# Editing a nanobody against a GNAT family acetyltransferase

The binder covers a patch of helices, strands and loops on a GNAT family acetyltransferase from Bacillota, where hydrophobic side chains lie among charged, mostly acidic ones.

Target sequence: MKFEPIDIKKHRDYIILFRRDSFVVSFGTDEEFGDEEEYLNWIKASASEFPDGFVMAWEDEIPIGQIELTIRKYEGKTIGYTNLYYLIPEKRGLGLGKELHRYALQFFRKHGISEYHLRVSPSNQ

Starting nanobody: EVQLVESGGGLVQAGESLRLSCAASGSLSRVLMAGWYRQPPGKQREGVAAIYTGIGTVYAESVKGRFAISKANAKNTVYLQMNSLRPEDTAVYYCKVPTSGGGYWGQGTQVTVSS

Numbering runs sequentially along each chain and follows no antibody scheme. All structures and outcomes here are computed, not measured. Each mutant is built on and compared with the incumbent, the best design so far.

## 1. V58D

Binder Val58, in CDR2, becomes aspartate. The starting design cannot be placed reliably on the target, so the valine's contacts are unknown. The mutant ranks worse and is dropped. Its placement is also uncertain, leaving the loss unexplained.

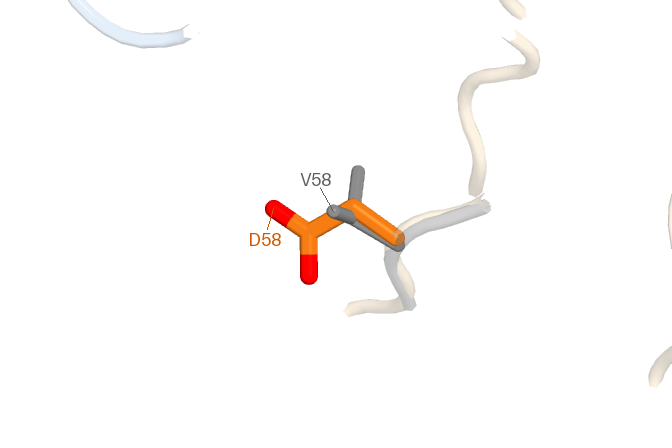
V58D, with the old binder laid onto the new pose, shows the old side chain in gray and the new in orange; target residues, blue in close-ups, are too distant to appear. The close-ups each come from a single predicted structure, whose polar contacts are dashed; a bond that most other predictions lack is treated as absent in the text.

## 2. T53P

Proline replaces CDR2 Thr53, whose contacts are likewise unknown. The edit is predicted to be deleterious, and the starting design stays. No dependable pose emerges, though proline may restrict the loop unfavorably.

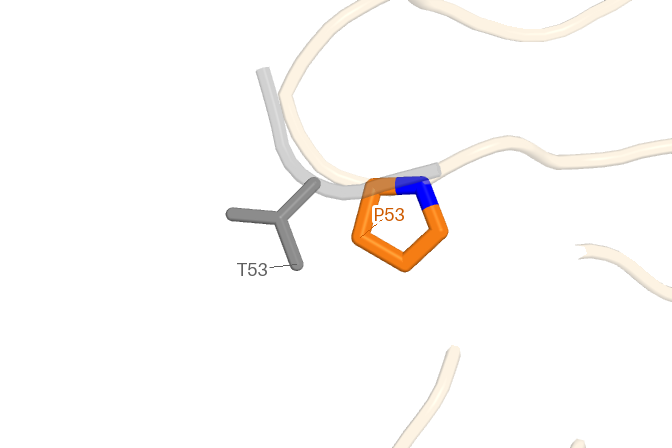
T53P, with no target residue near enough to draw.

## 3. I55L

CDR2 Ile55, also without assignable contacts, becomes its isomer leucine. The modelled interaction gets weaker, so isoleucine stays. The complex remains too uncertain to suggest why.

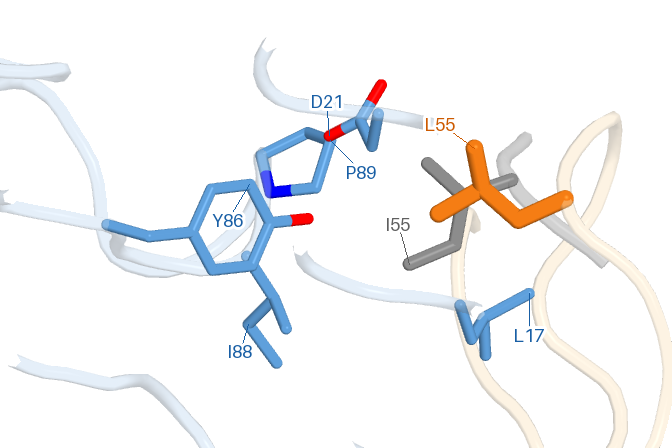
I55L beside target Leu17, Asp21, Tyr86, Ile88 and Pro89.

## 4. T53N

Binder Thr53, with no known partner, trades its branched hydroxyl side chain for an amide. This mutant ranks better and becomes the incumbent. The binder now has a credible pose, but Asn53 makes no consistent target contact. An effect on CDR2 conformation is possible, although the contacts do not establish it.

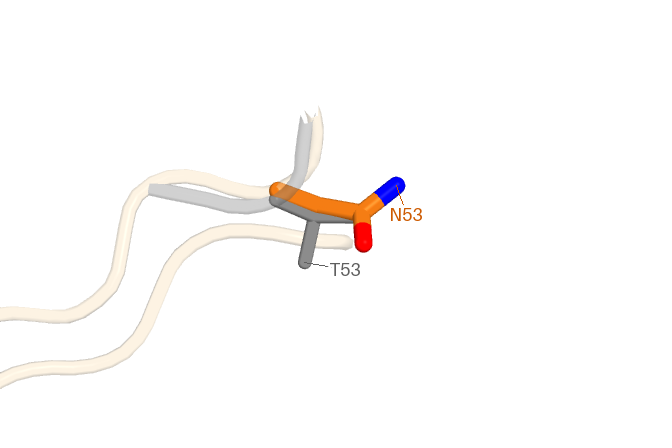
T53N, with no target residue within drawing distance.

## 5. I55L

Leucine replaces Ile55 in the Asn53 background, where the isoleucine rests against target Leu17, Asp21 and Pro89. The modelled interaction gets much weaker, and the edit is discarded. The mutant has no reliable pose. Moving the side chain's branch point may spoil the fit in this background.

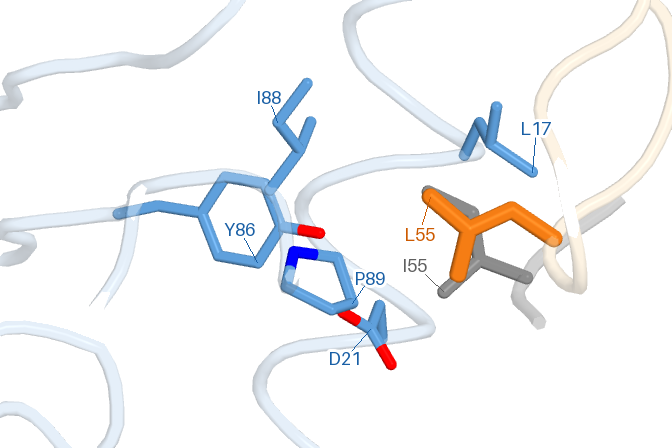
I55L with target Leu17, Asp21, Tyr86, Ile88 and Pro89.

## 6. G103N

CDR3 Gly103, which forms a backbone hydrogen bond to target Asp60, becomes asparagine. The mutant ranks worse and is set aside. Its position on the target is uncertain; this version of CDR3 may need glycine's conformational freedom.

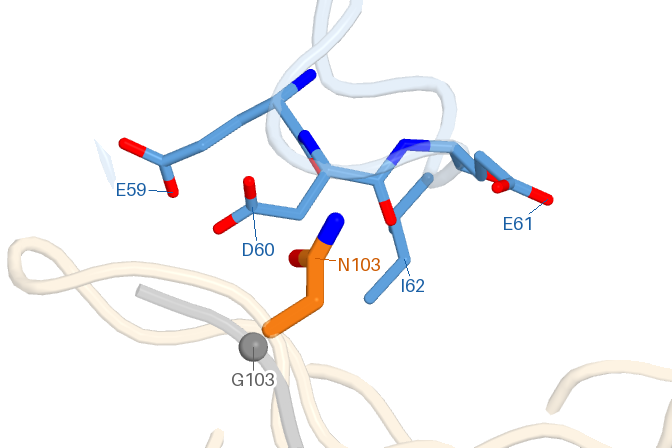
G103N laid onto the earlier design's pose, near target Glu59, Asp60, Glu61 and Ile62.

## 7. G101D and G103N

Two CDR3 glycines change together. Gly101 has no persistent partner, while the Gly103 backbone bonds to target Asp60. The pair is predicted to be strongly deleterious, and neither edit is kept. No trustworthy pose remains. Lost flexibility or added negative charge near an acidic target loop could contribute.

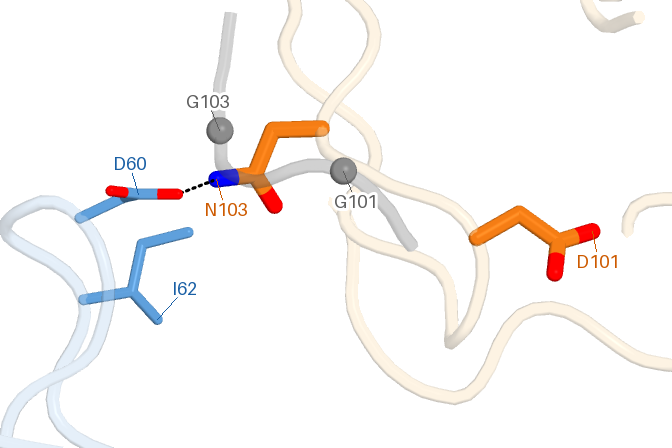
G101D and G103N with target Asp60 and Ile62.

## 8. L32I

CDR1 Leu32, which lies against target Glu90 and makes a backbone hydrogen bond to it, becomes isoleucine. The edit is predicted to be beneficial and joins T53N in the incumbent. Ile32 keeps the packing but loses the hydrogen bond, so the contacts do not explain the gain.

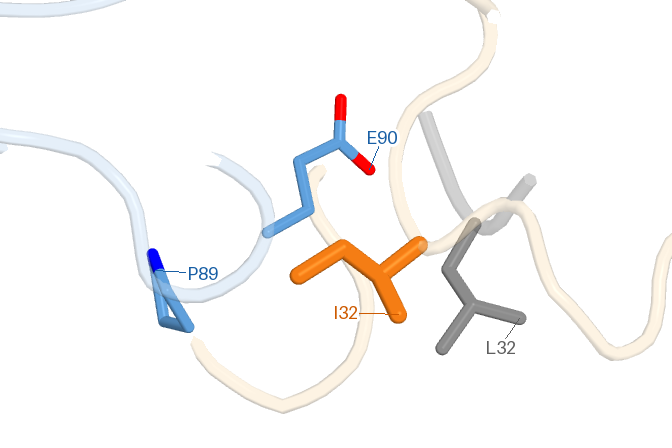
L32I beside target Pro89 and Glu90.

## 9. G103N

With Ile32 in place, asparagine again replaces binder Gly103, whose backbone still bonds to target Asp60. The mutant ranks far worse and is dropped. Its pose is unresolved, suggesting that the CDR1 edit does not help CDR3 accommodate asparagine.

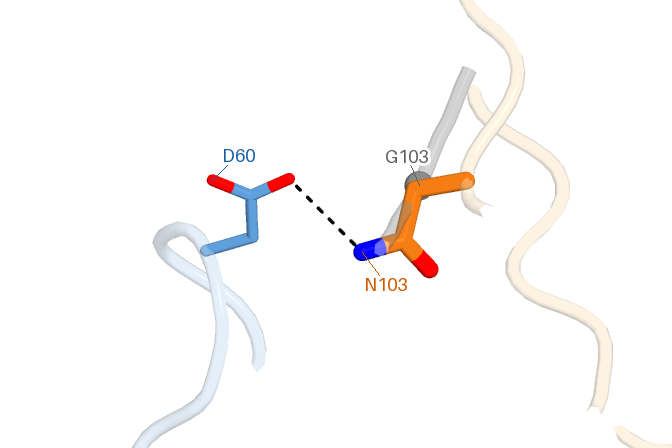
G103N beside target Asp60.

## 10. I55L and G103N

This mutant changes binder Ile55, which contacts target Leu17, Asp21 and Pro89, along with binder Gly103, which bonds to target Asp60. The modelled interaction weakens greatly, and the incumbent stands. Neither new residue can be placed reliably, and there is no sign that the edits compensate for each other.

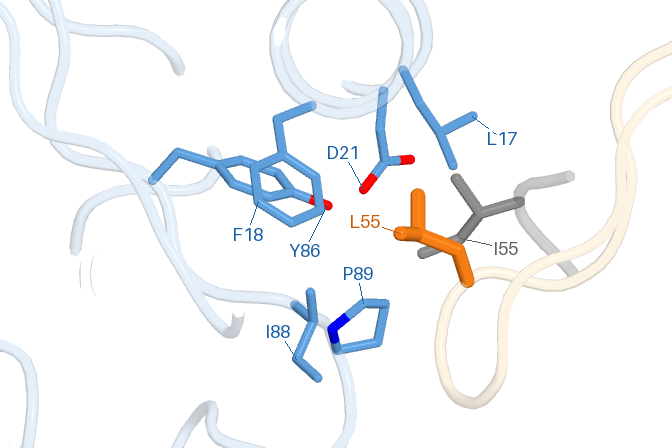
I55L among target Leu17, Phe18, Asp21, Tyr86, Ile88 and Pro89.

## 11. I55L

Leucine alone replaces Ile55 in the incumbent carrying Ile32 and Asn53. The old side chain sits against target Leu17, Asp21 and Pro89. The edit is predicted to be strongly deleterious and is not kept. The binding mode again becomes uncertain, which suggests that matching hydrophobicity and size is insufficient here.

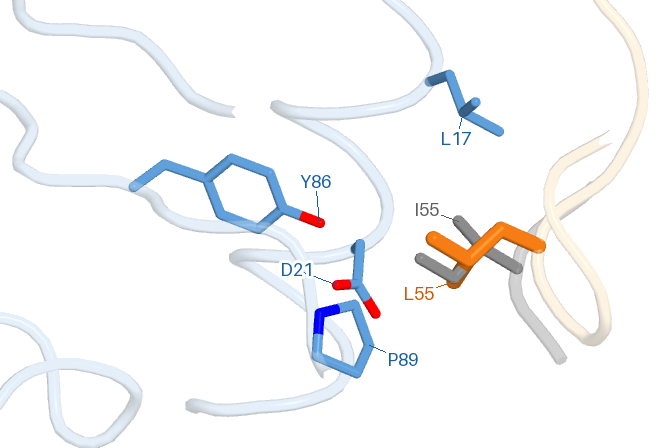
I55L near target Leu17, Asp21, Tyr86 and Pro89.

## 12. V58N

Binder Val58, nestled against the helical target residues Asp13, Tyr14 and Leu17, becomes asparagine. The mutant ranks far worse, so valine stays. No convincing pose is found. A polar amide, like the earlier aspartate, probably suits the nonpolar surfaces of target Tyr14 and Leu17 poorly.

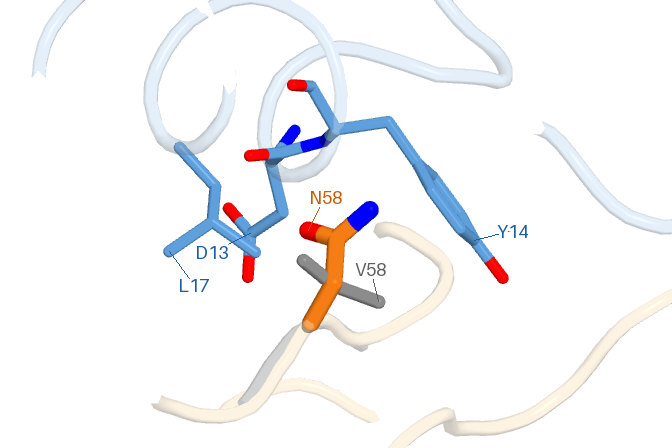
V58N laid onto the earlier design's pose, with target Asp13, Tyr14 and Leu17.

## 13. G56K

CDR2 Gly56, which only grazes target Leu17, becomes lysine. The modelled interaction gets much weaker, and glycine is retained. The lysine's contacts cannot be assigned. Its bulk, its charge near target Arg20, or reduced backbone freedom might be responsible.

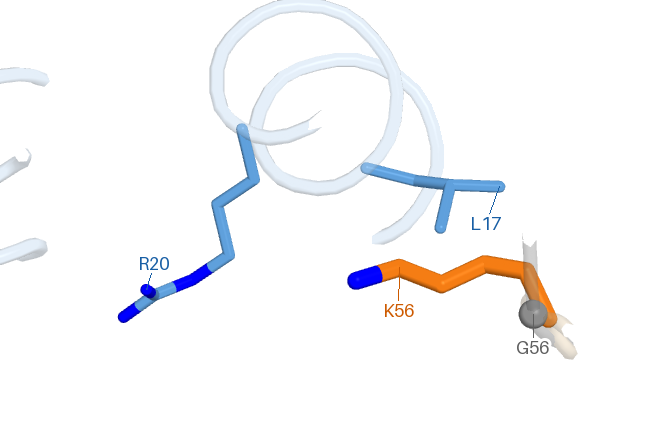
G56K laid onto the earlier design's pose, with target Leu17 and Arg20.

## 14. I55L and P98A

Binder Ile55, against target Leu17, Asp21 and Pro89, becomes leucine, while CDR3 Pro98, against target Ile62, becomes alanine. The mutant ranks far better, and both edits enter the incumbent.

Leu55 keeps the isoleucine's partners and adds target Ile88. Ala98 only brushes target Ile62, which now also meets binder Tyr52. Since I55L alone ranks far worse on the same incumbent, P98A changes how leucine is tolerated, perhaps by relaxing CDR3 and making room for CDR2 to settle. P98A is untested alone, so leucine's own contribution is unknown.

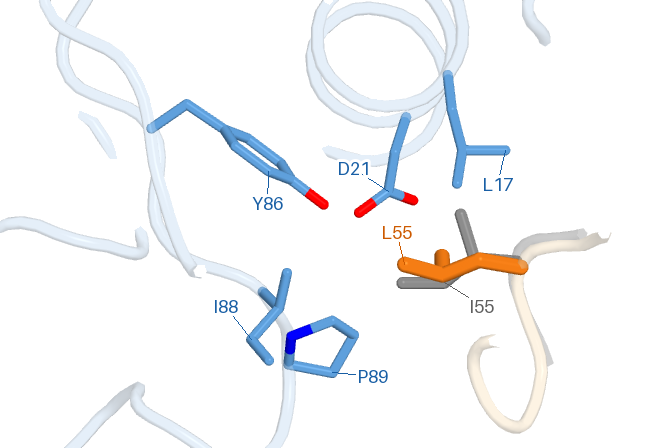
I55L alongside target Leu17, Asp21, Tyr86, Ile88 and Pro89.

## 15. G103N

Binder Gly103, now in only faint contact with target Asp60, becomes asparagine. The modelled interaction gets stronger, and the edit is carried forward. Asn103 hydrogen-bonds to Asp60, and binder Arg30 gains packing and a salt bridge with target Glu90. Unlike in earlier backgrounds, glycine has no backbone bond to lose, and the preceding pair of edits may have positioned CDR3 to use an amide.

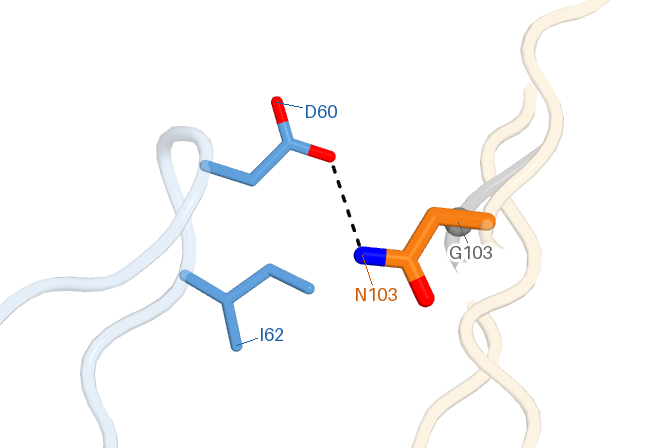
G103N with target Asp60 and Ile62.

## 16. V58T

Threonine replaces binder Val58, swapping a methyl for a hydroxyl in the side chain that meets target Asp13, Tyr14 and Leu17. The edit is predicted to be strongly deleterious and is discarded. The pose is no longer dependable. Because threonine nearly preserves valine's shape, polarity is the likely problem, consistent with aspartate and asparagine here.

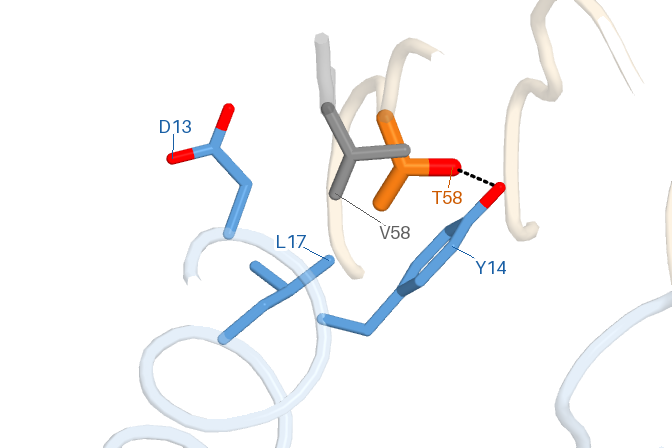
V58T beside target Asp13, Tyr14 and Leu17.

## The final design and what the target wants

The best design carries L32I, T53N, I55L, P98A and G103N. It ranks far better than the start and has a confidently predicted interface.

Final sequence: EVQLVESGGGLVQAGESLRLSCAASGSLSRVIMAGWYRQPPGKQREGVAAIYNGLGTVYAESVKGRFAISKANAKNTVYLQMNSLRPEDTAVYYCKVATSGGNYWGQGTQVTVSS

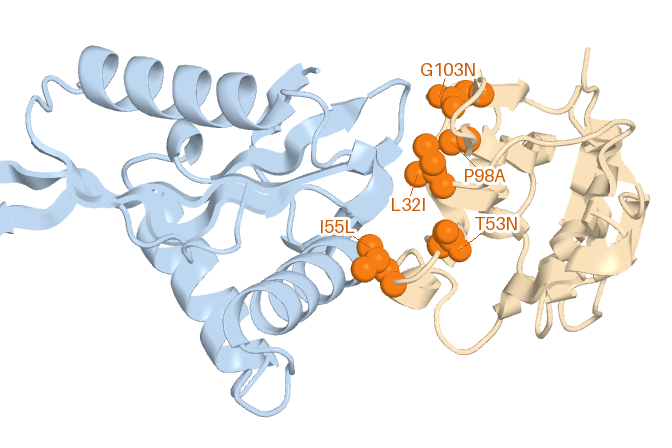
The final complex, with the target pale blue, the binder pale orange and side chains that differ from the start as orange spheres.

The predictions favor a hydrophobic center supplied mainly by CDR2. Aromatic Tyr52 contacts target Tyr14, Leu17, Phe18, Ile62 and Ile88, and hydrogen-bonds to the backbone of target Pro63. Binder position 58 prefers nonpolar valine, while position 55 suits a branched aliphatic side chain, with leucine favored only in designs that also carry Ala98. Binder Met33 adds packing against target Ile62.

Around that center, they favor positive charges and hydrogen-bond donors facing the target's acids. Binder Arg30 and Asn53 engage target Glu90 in the final model, with binder Ile32 providing packing. Binder Lys96 and Asn103 bond to target Asp60. In the framework, Arg45, Tyr37 and Trp105 meet target Glu61, and Lys64 pairs with target Asp13.

The predictions disfavor polar residues at binder position 58 and, in the backgrounds tried, proline at 53 and lysine at 56. They also argue against Leu55 or Asn103 while Pro98 remains, favoring these residues together with Ala98 instead.